# Reading an antibody interface on an ArnR1-like winged helix protein

A lone tryptophan, the only one in the target sequence, sits in a loop at a site that also takes in helices, strands and a proline-rich tail. The target is an ArnR1-like winged helix-turn-helix domain-containing protein from Nitrososphaerota, or possibly one domain of it.

Target sequence: MKNRSDIEVMASILRSATNGWEYKTSMMNTAAISHSQLIRYLAIGIEKELIEYSGTTGLYRTTESGVFYLRKYEQMVSMLPSVPEILDLEKDPDSPKSPDHVYSSVS

Starting antibody Fv: VH: QVQLVQSGAEVKKPGSSVKVSCKASGGTFSKSAYSWVRQAPGQGLEYLGYIDAYNGITNYNEKFKGRVTITADKSTSTAYMELSSLRSEDTAVYYCARENETPKTPPSAFEVWGQGTMVTVSS VL: DVVMTQSPLSLPVTLGQPASISCRSSQSLLDELARLFRNWFQQRPGQSPRRLIYKVSKLASGVPDRFSGSGSGTDFTLKISRVEAEDVGVYYCMQDYEQPFTFGQGTKLEIK

The two are predicted to dock like this:
Amino acid sequence: MKNRSDIEVMASILRSATNGWEYKTSMMNTAAISHSQLIRYLAIGIEKELIEYSGTTGLYRTTESGVFYLRKYEQMVSMLPSVPEILDLEKDPDSPKSPDHVYSSVS
Amino acid sequence: QVQLVQSGAEVKKPGSSVKVSCKASGGTFSKSAYSWVRQAPGQGLEYLGYIDAYNGITNYNEKFKGRVTITADKSTSTAYMELSSLRSEDTAVYYCARENETPKTPPSAFEVWGQGTMVTVSS
Amino acid sequence: DVVMTQSPLSLPVTLGQPASISCRSSQSLLDELARLFRNWFQQRPGQSPRRLIYKVSKLASGVPDRFSGSGSGTDFTLKISRVEAEDVGVYYCMQDYEQPFTFGQGTKLEIK
């Protein structure tokens, strides 16, 4: 389990609803967060006009401003070492770890 | 700019049906949802349901489910609301409303309203 | 269904004076999002309704800034800083978070 910044989690939520109307459970799964966390991020996103909600359908969609937020997020990330670069510096050649599954870990 | 023009007033007997039309001009008919709301004389507003004009999906207020049918005709850019088994308490002005089609505002029902259609149910 | 309760139901106001209308939702809110989807509509005599306020406090296009909205918990308020003659009509609160959408009973604003 890794700690993600609020900015990273928000970006994951917004990315999941960029190509169409999306339901909460899908966004929850994509961002790997709890329902209560999702509700808090959605409240912020709606207040900042980054994501919109339709009471008619019960679905969410990233706004034009949300896409702009995503582009700025991606620009900021490109100015920092990537996670693979960080992992390469710390990589043990005999690491016991197989490719991680989203849901699975060796007990 | 989208405008919604509704059919004229109707007088109906109890037990009959009424079908009110709502013709859209300006904008794109099939890119919006069309909602119906009614207002009895001297009373407040009551939501009936909607149709998504693109895919035909409807949702009806449970109070009216079984009596209300909302349809859309893409070829004439017209939404319809039909209410069956009319009663005197169905006497009301019936409004259609839809989302505004601006690229900079979030879609929201009730941005554009028709002029209303008076339906009177009396014996 | 979410019940929207307005107060007052009748509001006589002197021209140029402020006016305030309150609305309370019955909804036992399971999440914070429901509170964001609160609206105010105005219906002038003989006209269709029009939206004044959405998302509690945001002015709809073409609505003068003497109108404002605010909210706390299940309560939210429409204010008119100075009532003008064209403000006569009935004002409705509405929630558009949960189907079926529901309106308050209306507040009739009149010039006394």

Every structure and every effect on binding here is computed, not measured. Binder residues are marked HC (heavy chain) or LC (light chain) and numbered sequentially along each chain, not by an antibody scheme. Each design is built on the best so far, the incumbent, and compared with it.

## Methionine in place of LC Phe37

Q: LC Phe37, in CDR-L1, rests against target Ile46 and Tyr53. What does methionine do here?

A: It ranks far worse, and the starting design stays. No reliable pose emerges, so we can only infer that a flexible chain fills this space less well than a ring.

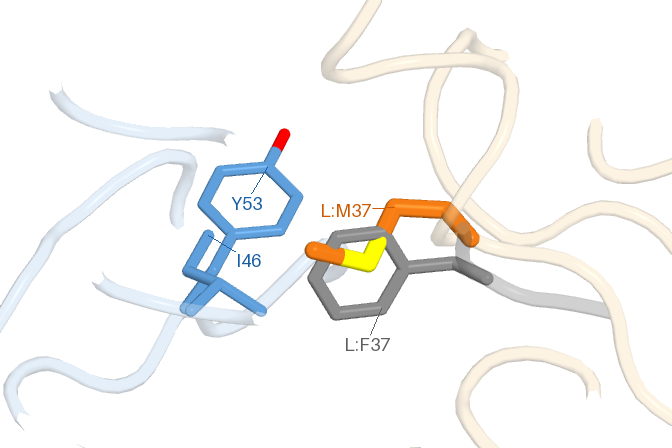
Methionine (new, orange) in place of LC Phe37 (old, gray), with target Ile46 and Tyr53 (blue). Here and below, any dashes link polar atoms that lie close in one sampled model; the text follows the consensus of the predictions, so the two can differ.

## Isoleucine, leucine and tyrosine in place of HC Asp52, Glu101 and Pro103

Q: HC Asp52 (CDR-H2) and Glu101 (CDR-H3) lack steady target contacts, while HC Pro103 (CDR-H3) grazes target Glu64. How do these three replacements fare?

A: They are predicted to improve binding, giving a new incumbent. HC Ile52 meets target Thr57. HC Leu101 lies against target Trp21 and HC Tyr103 against target Glu64, their backbones hydrogen-bonding to target Arg61 and Asp94 respectively. LC Leu33 loses target Tyr60. Added packing probably helps, though no single replacement can take the credit.

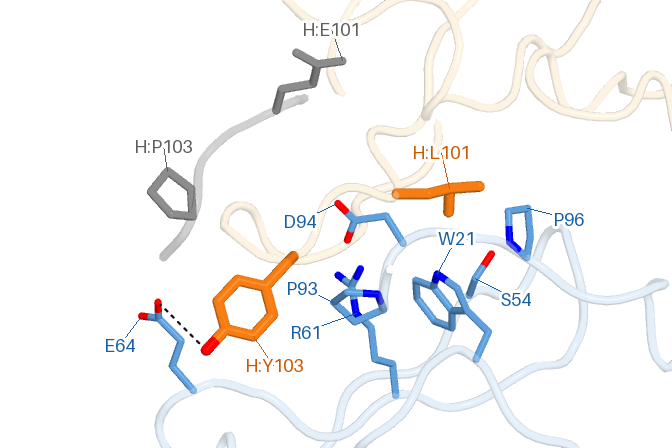
Tyrosine and leucine in place of HC Pro103 and Glu101, the old binder overlaid on the new pose, with target Trp21, Arg61, Glu64 and Asp94.

## Isoleucine in place of HC Leu101, tryptophan in place of LC Tyr97

Q: HC Leu101 touches target Trp21 and Arg61. LC Tyr97, in CDR-L3, holds target Tyr53 through packing and a backbone hydrogen bond. What follows from earlier branching and a larger ring?

A: The pair is far inferior by the score and is dropped. Without a dependable pose, contacts cannot tell us which replacement is responsible.

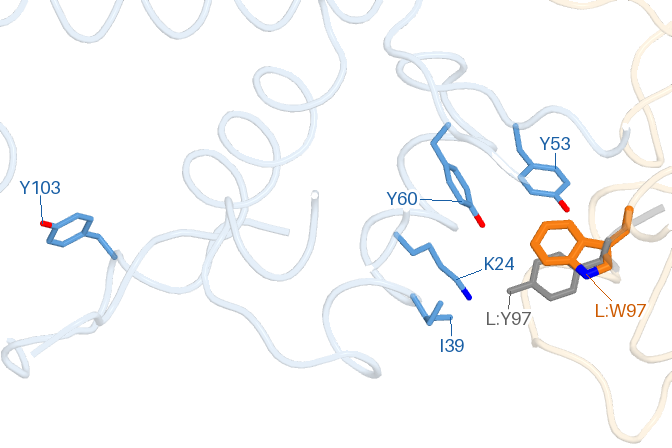
Tryptophan in place of LC Tyr97, with target Lys24, Ile39, Tyr53 and Tyr60.

## Asparagine in place of LC Asp31

Q: LC Asp31, in CDR-L1, sits against target Ile39. What if its acid becomes an amide?

A: The modelled interaction gets stronger, and asparagine is kept. It only brushes target Ile39, so the likely benefit is removing a charge beside a hydrophobic residue while preserving size.

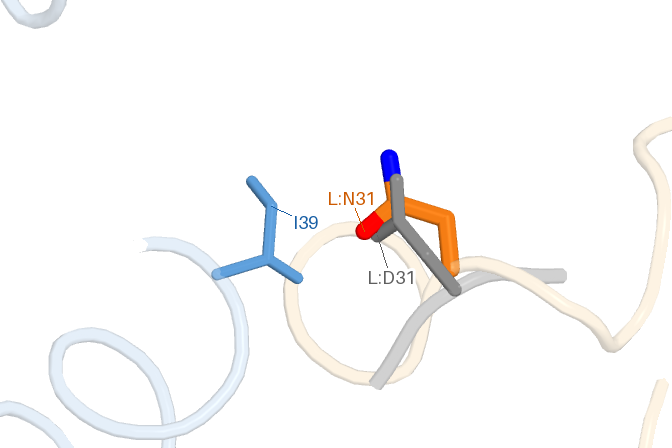
Asparagine in place of LC Asp31, with target Ile39.

## Phenylalanine in place of LC Asn31

Q: LC Asn31 just reaches target Ile39. How does a hydrophobic ring compare?

A: Phenylalanine is predicted to be very harmful, so asparagine stays. The ring finds no lasting contact, suggesting that this position suits a small polar residue despite its greasy neighbour.

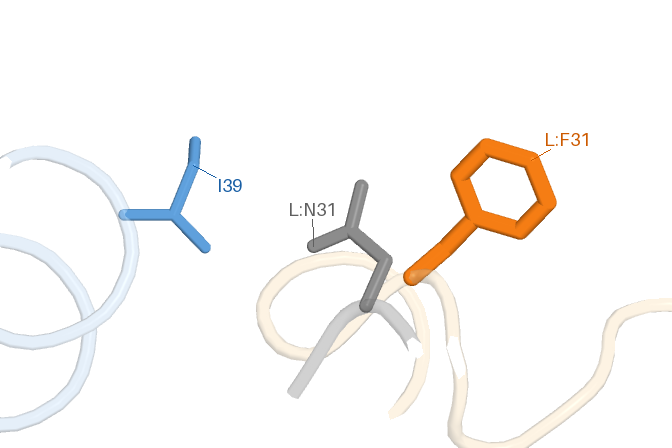
Phenylalanine in place of LC Asn31, with target Ile39.

## Arginine in place of HC Tyr103

Q: In the incumbent, HC Tyr103 touches target Arg61, Thr63, Glu64 and Pro93, and hydrogen-bonds to that glutamate's backbone. What does arginine bring?

A: It ranks worse, and tyrosine remains. Arginine bonds to the backbones of target Thr18 and Thr62 but lies against target Arg61, where like charges probably repel. The pose shifts, breaking the hydrogen bonds from HC Tyr50 to target Thr56 and LC Tyr97 to target Tyr53.

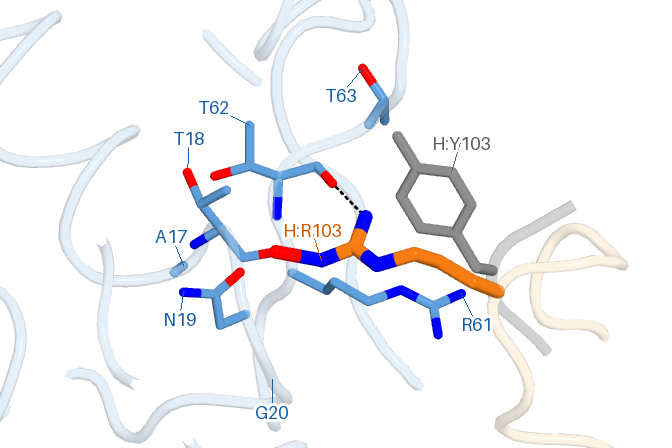
Arginine in place of HC Tyr103, with target Thr18, Arg61 and Thr62.

## Tyrosine and methionine in place of HC Ala33 and Tyr54, asparagine in place of LC Phe101

Q: HC Ala33 (CDR-H1) skims target Thr56, HC Tyr54 (CDR-H2) leans on target Pro96, and LC Phe101 (CDR-L3) covers target Gly55 and Thr56. What comes of adding one ring and removing two?

A: The modelled interaction gets much weaker, and the incumbent stands. No trustworthy pose remains to distinguish crowding from lost aromatic packing.

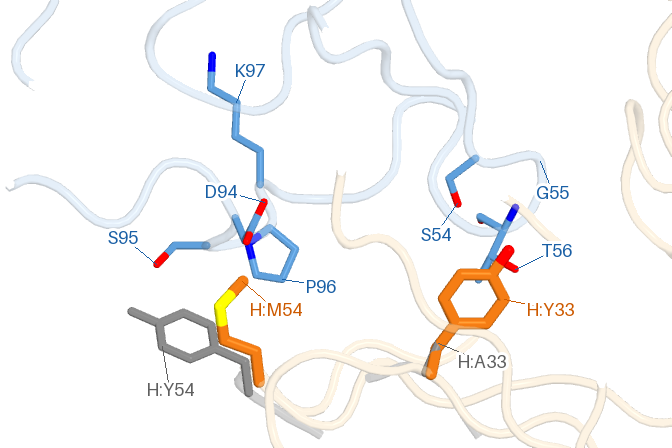
Methionine and tyrosine in place of HC Tyr54 and Ala33, overlaid on the earlier pose, with target Thr56 and Pro96.

## Glycine in place of HC Asn59

Q: HC Asn59, in CDR-H2, touches and hydrogen-bonds to target His101. What happens with glycine?

A: The replacement is predicted to impair binding and is discarded. Glycine holds no steady contact. Contacts around target Thr56 rearrange, and LC Lys58 loses its salt bridge to target Glu49, so the asparagine may help seat the antibody.

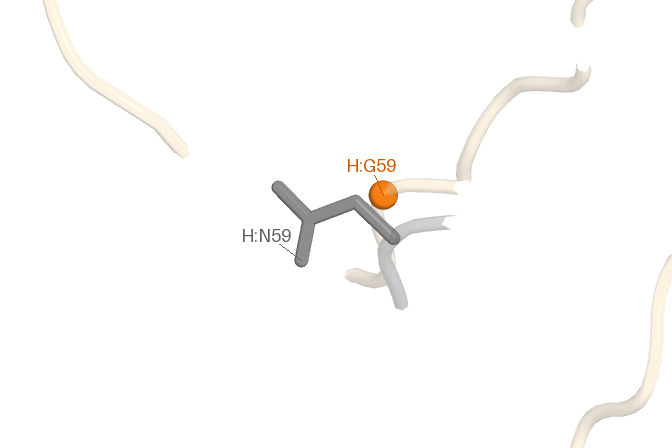
Glycine in place of HC Asn59, the old binder overlaid on the new pose, with no target residue near enough to draw.

## Serine in place of HC Thr102, valine in place of LC Leu33

Q: HC Thr102 (CDR-H3) has no stable target partner, while LC Leu33 (CDR-L1) meets target Ile39, Leu42, Ala43 and Tyr60. What does trimming both achieve?

A: This design ranks better and becomes the incumbent. The backbone of HC Ser102 hydrogen-bonds to target Arg61, and LC Val33 trades target Tyr60 for Ile46, keeping its other partners. Either the new bond or the fit along the helix could explain the gain.

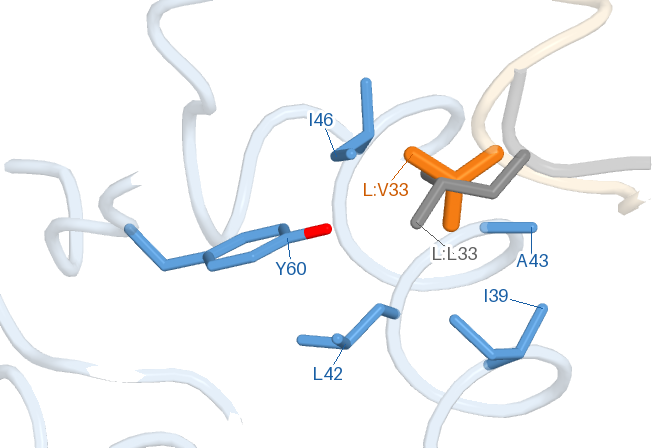
Valine in place of LC Leu33, with target Ile39, Leu42, Ala43, Ile46 and Tyr60.

## Proline in place of LC Glu32

Q: LC Glu32, in CDR-L1, lies against target Ile39. How does proline fare?

A: It is inferior by the score, so glutamate stays. Proline reaches both target Ile39 and Ala43, but LC Asn31 loses target Ile39. Its constrained backbone may distort the loop.

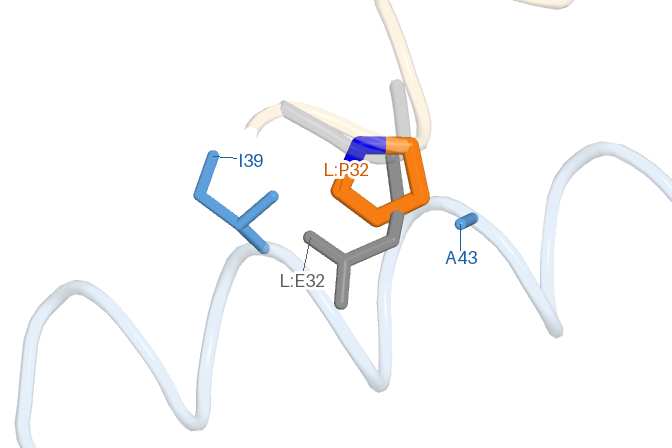
Proline in place of LC Glu32, with target Ile39 and Ala43.

## Glycine in place of HC Lys104

Q: HC Lys104, in CDR-H3, forms a salt bridge with target Glu64. What does glycine change?

A: The design ranks far worse and is set aside. Glycine merely grazes target Arg61, the pose moves, and HC Thr105 loses its backbone bond to that arginine. The missing charge pair and a looser loop are both plausible causes.

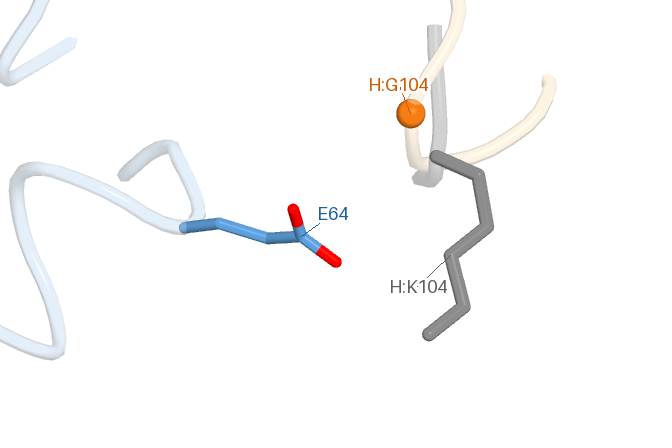
Glycine in place of HC Lys104, with target Glu64.

## Alanine in place of HC Pro107, leucine in place of LC Phe101

Q: HC Pro107, in CDR-H3, nestles against target Trp21 and Glu52, and LC Phe101 covers target Gly55. What if both lose their rings?

A: Together the replacements are predicted to be harmful, and neither is kept. HC Ala107 retains target Trp21 and makes a backbone bond to target Glu52, while LC Leu101 scarcely reaches target Gly55 and Thr56. The pose shifts, perhaps because leucine lacks a flat face to lay over glycine.

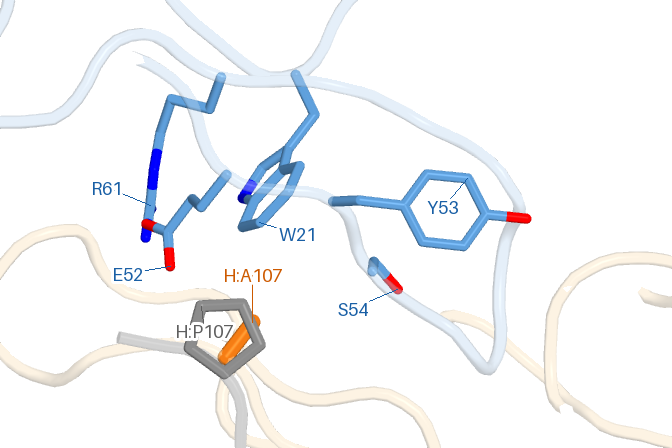
Alanine in place of HC Pro107, with target Trp21 and Glu52.

## Leucine in place of HC Phe110, proline and methionine in place of LC Glu32 and Phe37

Q: HC Phe110, in CDR-H3, has no steady target contact. LC Glu32 touches target Ile39, and LC Phe37 touches target Ile46 and Tyr53. How does this combination rank?

A: It ranks worse, leaving the incumbent unchanged. HC Leu110 gains no partner, LC Pro32 adds target Ala43, and LC Met37 holds only target Tyr53. LC Val33 exchanges target Ile39 for Tyr53. These contacts do not explain why the penalty is milder than for methionine alone in the starting design.

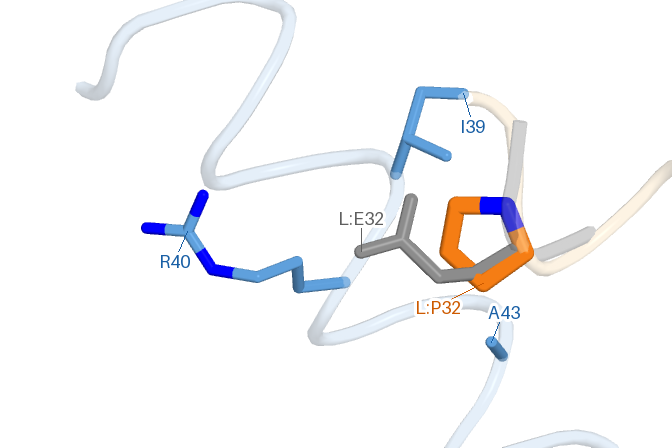
Proline in place of LC Glu32, with target Ile39, Arg40 and Ala43.

## Serine in place of HC Thr28, proline in place of LC Glu32

Q: HC Thr28, in CDR-H1, makes no lasting target contact, and LC Glu32 meets target Ile39. What do serine and proline do together?

A: They are predicted to impair binding greatly and are dropped. HC Ser28 finds no partner, LC Pro32 keeps target Ile39, and LC Phe101 adds target Thr56. Proline is again a suspect, but the contacts leave the size of the loss unexplained.

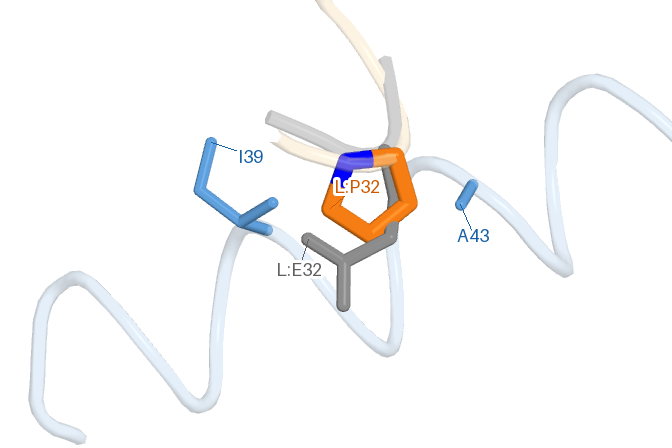
Proline in place of LC Glu32, with target Ile39 and Ala43.

## Alanine and leucine in place of HC Pro107 and Phe110

Q: HC Pro107 touches target Trp21 and Glu52, whereas HC Phe110 has no regular target partner. What if both shrink?

A: The pair is predicted to be harmless, ranking about level, and the incumbent stays. HC Ala107 keeps target Trp21, and its backbone bond to target Glu52 may offset the one lost between HC Thr105 and target Arg61. This points to LC Leu101 as the trouble in the earlier alanine design, without proving it.

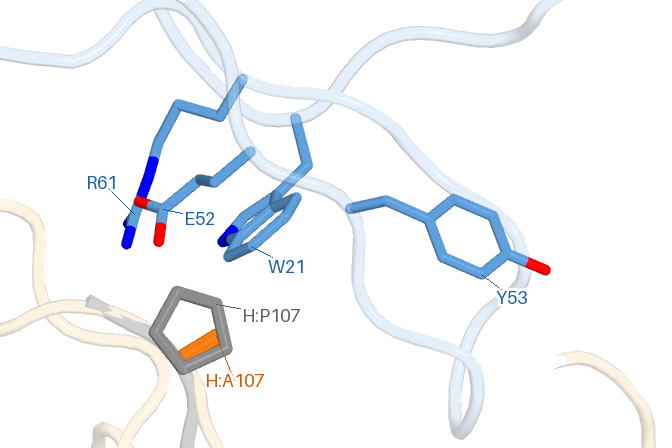
Alanine in place of HC Pro107, with target Trp21, Glu52 and Arg61.

## Glutamine and methionine in place of HC Asn55 and Ser102

Q: HC Asn55, in CDR-H2, brushes target Lys97, and the backbone of HC Ser102 bonds to target Arg61. What do longer side chains do?

A: The modelled interaction gets far weaker, so both are rejected. HC Gln55 has no steady contact. HC Met102 keeps the backbone bond, but the pose shifts and HC Tyr50 and Thr105 lose their hydrogen bonds to the target. Extra bulk at either position may displace the loops.

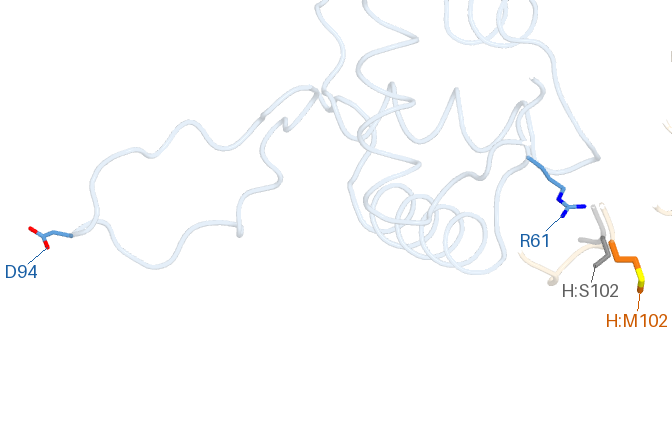
Methionine in place of HC Ser102, with target Arg61 and Asp94.

## Aspartate in place of LC Tyr97

Q: LC Tyr97 presses against target Tyr53 and bonds to it through the backbone. How does a small acid compare?

A: Aspartate is far inferior by the score, and tyrosine stays. There is no convincing pose to inspect, but exchanging aromatic packing for a charge is a likely cost.

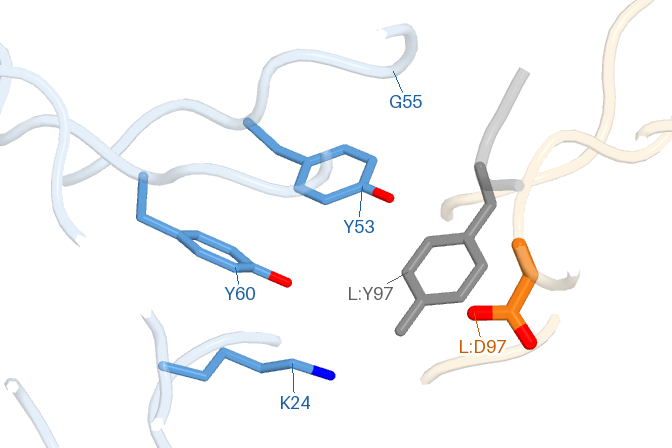
Aspartate in place of LC Tyr97, with target Lys24, Tyr53, Gly55 and Tyr60.

## The resulting design and what the target wants

The best design carries HC Ile52, Leu101, Ser102 and Tyr103, with LC Asn31 and Val33. It ranks far better than the start, and its interface is predicted with confidence.

Final sequence: VH: QVQLVQSGAEVKKPGSSVKVSCKASGGTFSKSAYSWVRQAPGQGLEYLGYIIAYNGITNYNEKFKGRVTITADKSTSTAYMELSSLRSEDTAVYYCARENLSYKTPPSAFEVWGQGTMVTVSS VL: DVVMTQSPLSLPVTLGQPASISCRSSQSLLNEVARLFRNWFQQRPGQSPRRLIYKVSKLASGVPDRFSGSGSGTDFTLKISRVEAEDVGVYYCMQDYEQPFTFGQGTKLEIK

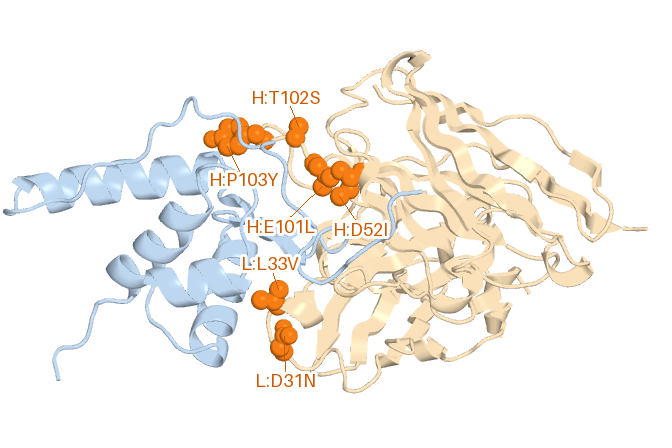
The whole final complex, target pale blue and binder pale orange, with side chains that differ from the start as orange spheres.

Along the target helix from Ile39 to Ile46, the predictions favor hydrophobic packing from LC Val33, Leu36 and Phe37, bordered by a small neutral amide at LC Asn31. They favor keeping the aromatic rings of LC Phe37 and Tyr97 against target Tyr53, and probably LC Phe101 over target Gly55.

In CDR-H3, they favor backbone bonds to target Arg61 from HC Ser102 and Thr105, an uncharged ring beside it at HC Tyr103, and the positive charge of HC Lys104 facing target Glu64. Target Trp21 appears to accept either proline or alanine at HC position 107.

The predictions discourage bulk at LC Asn31, proline in place of LC Glu32, an acid in place of LC Tyr97, arginine in place of HC Tyr103, and glycine in place of HC Asn59 or Lys104. They also caution against judging a replacement by its own new contacts, since these can come at the expense of others.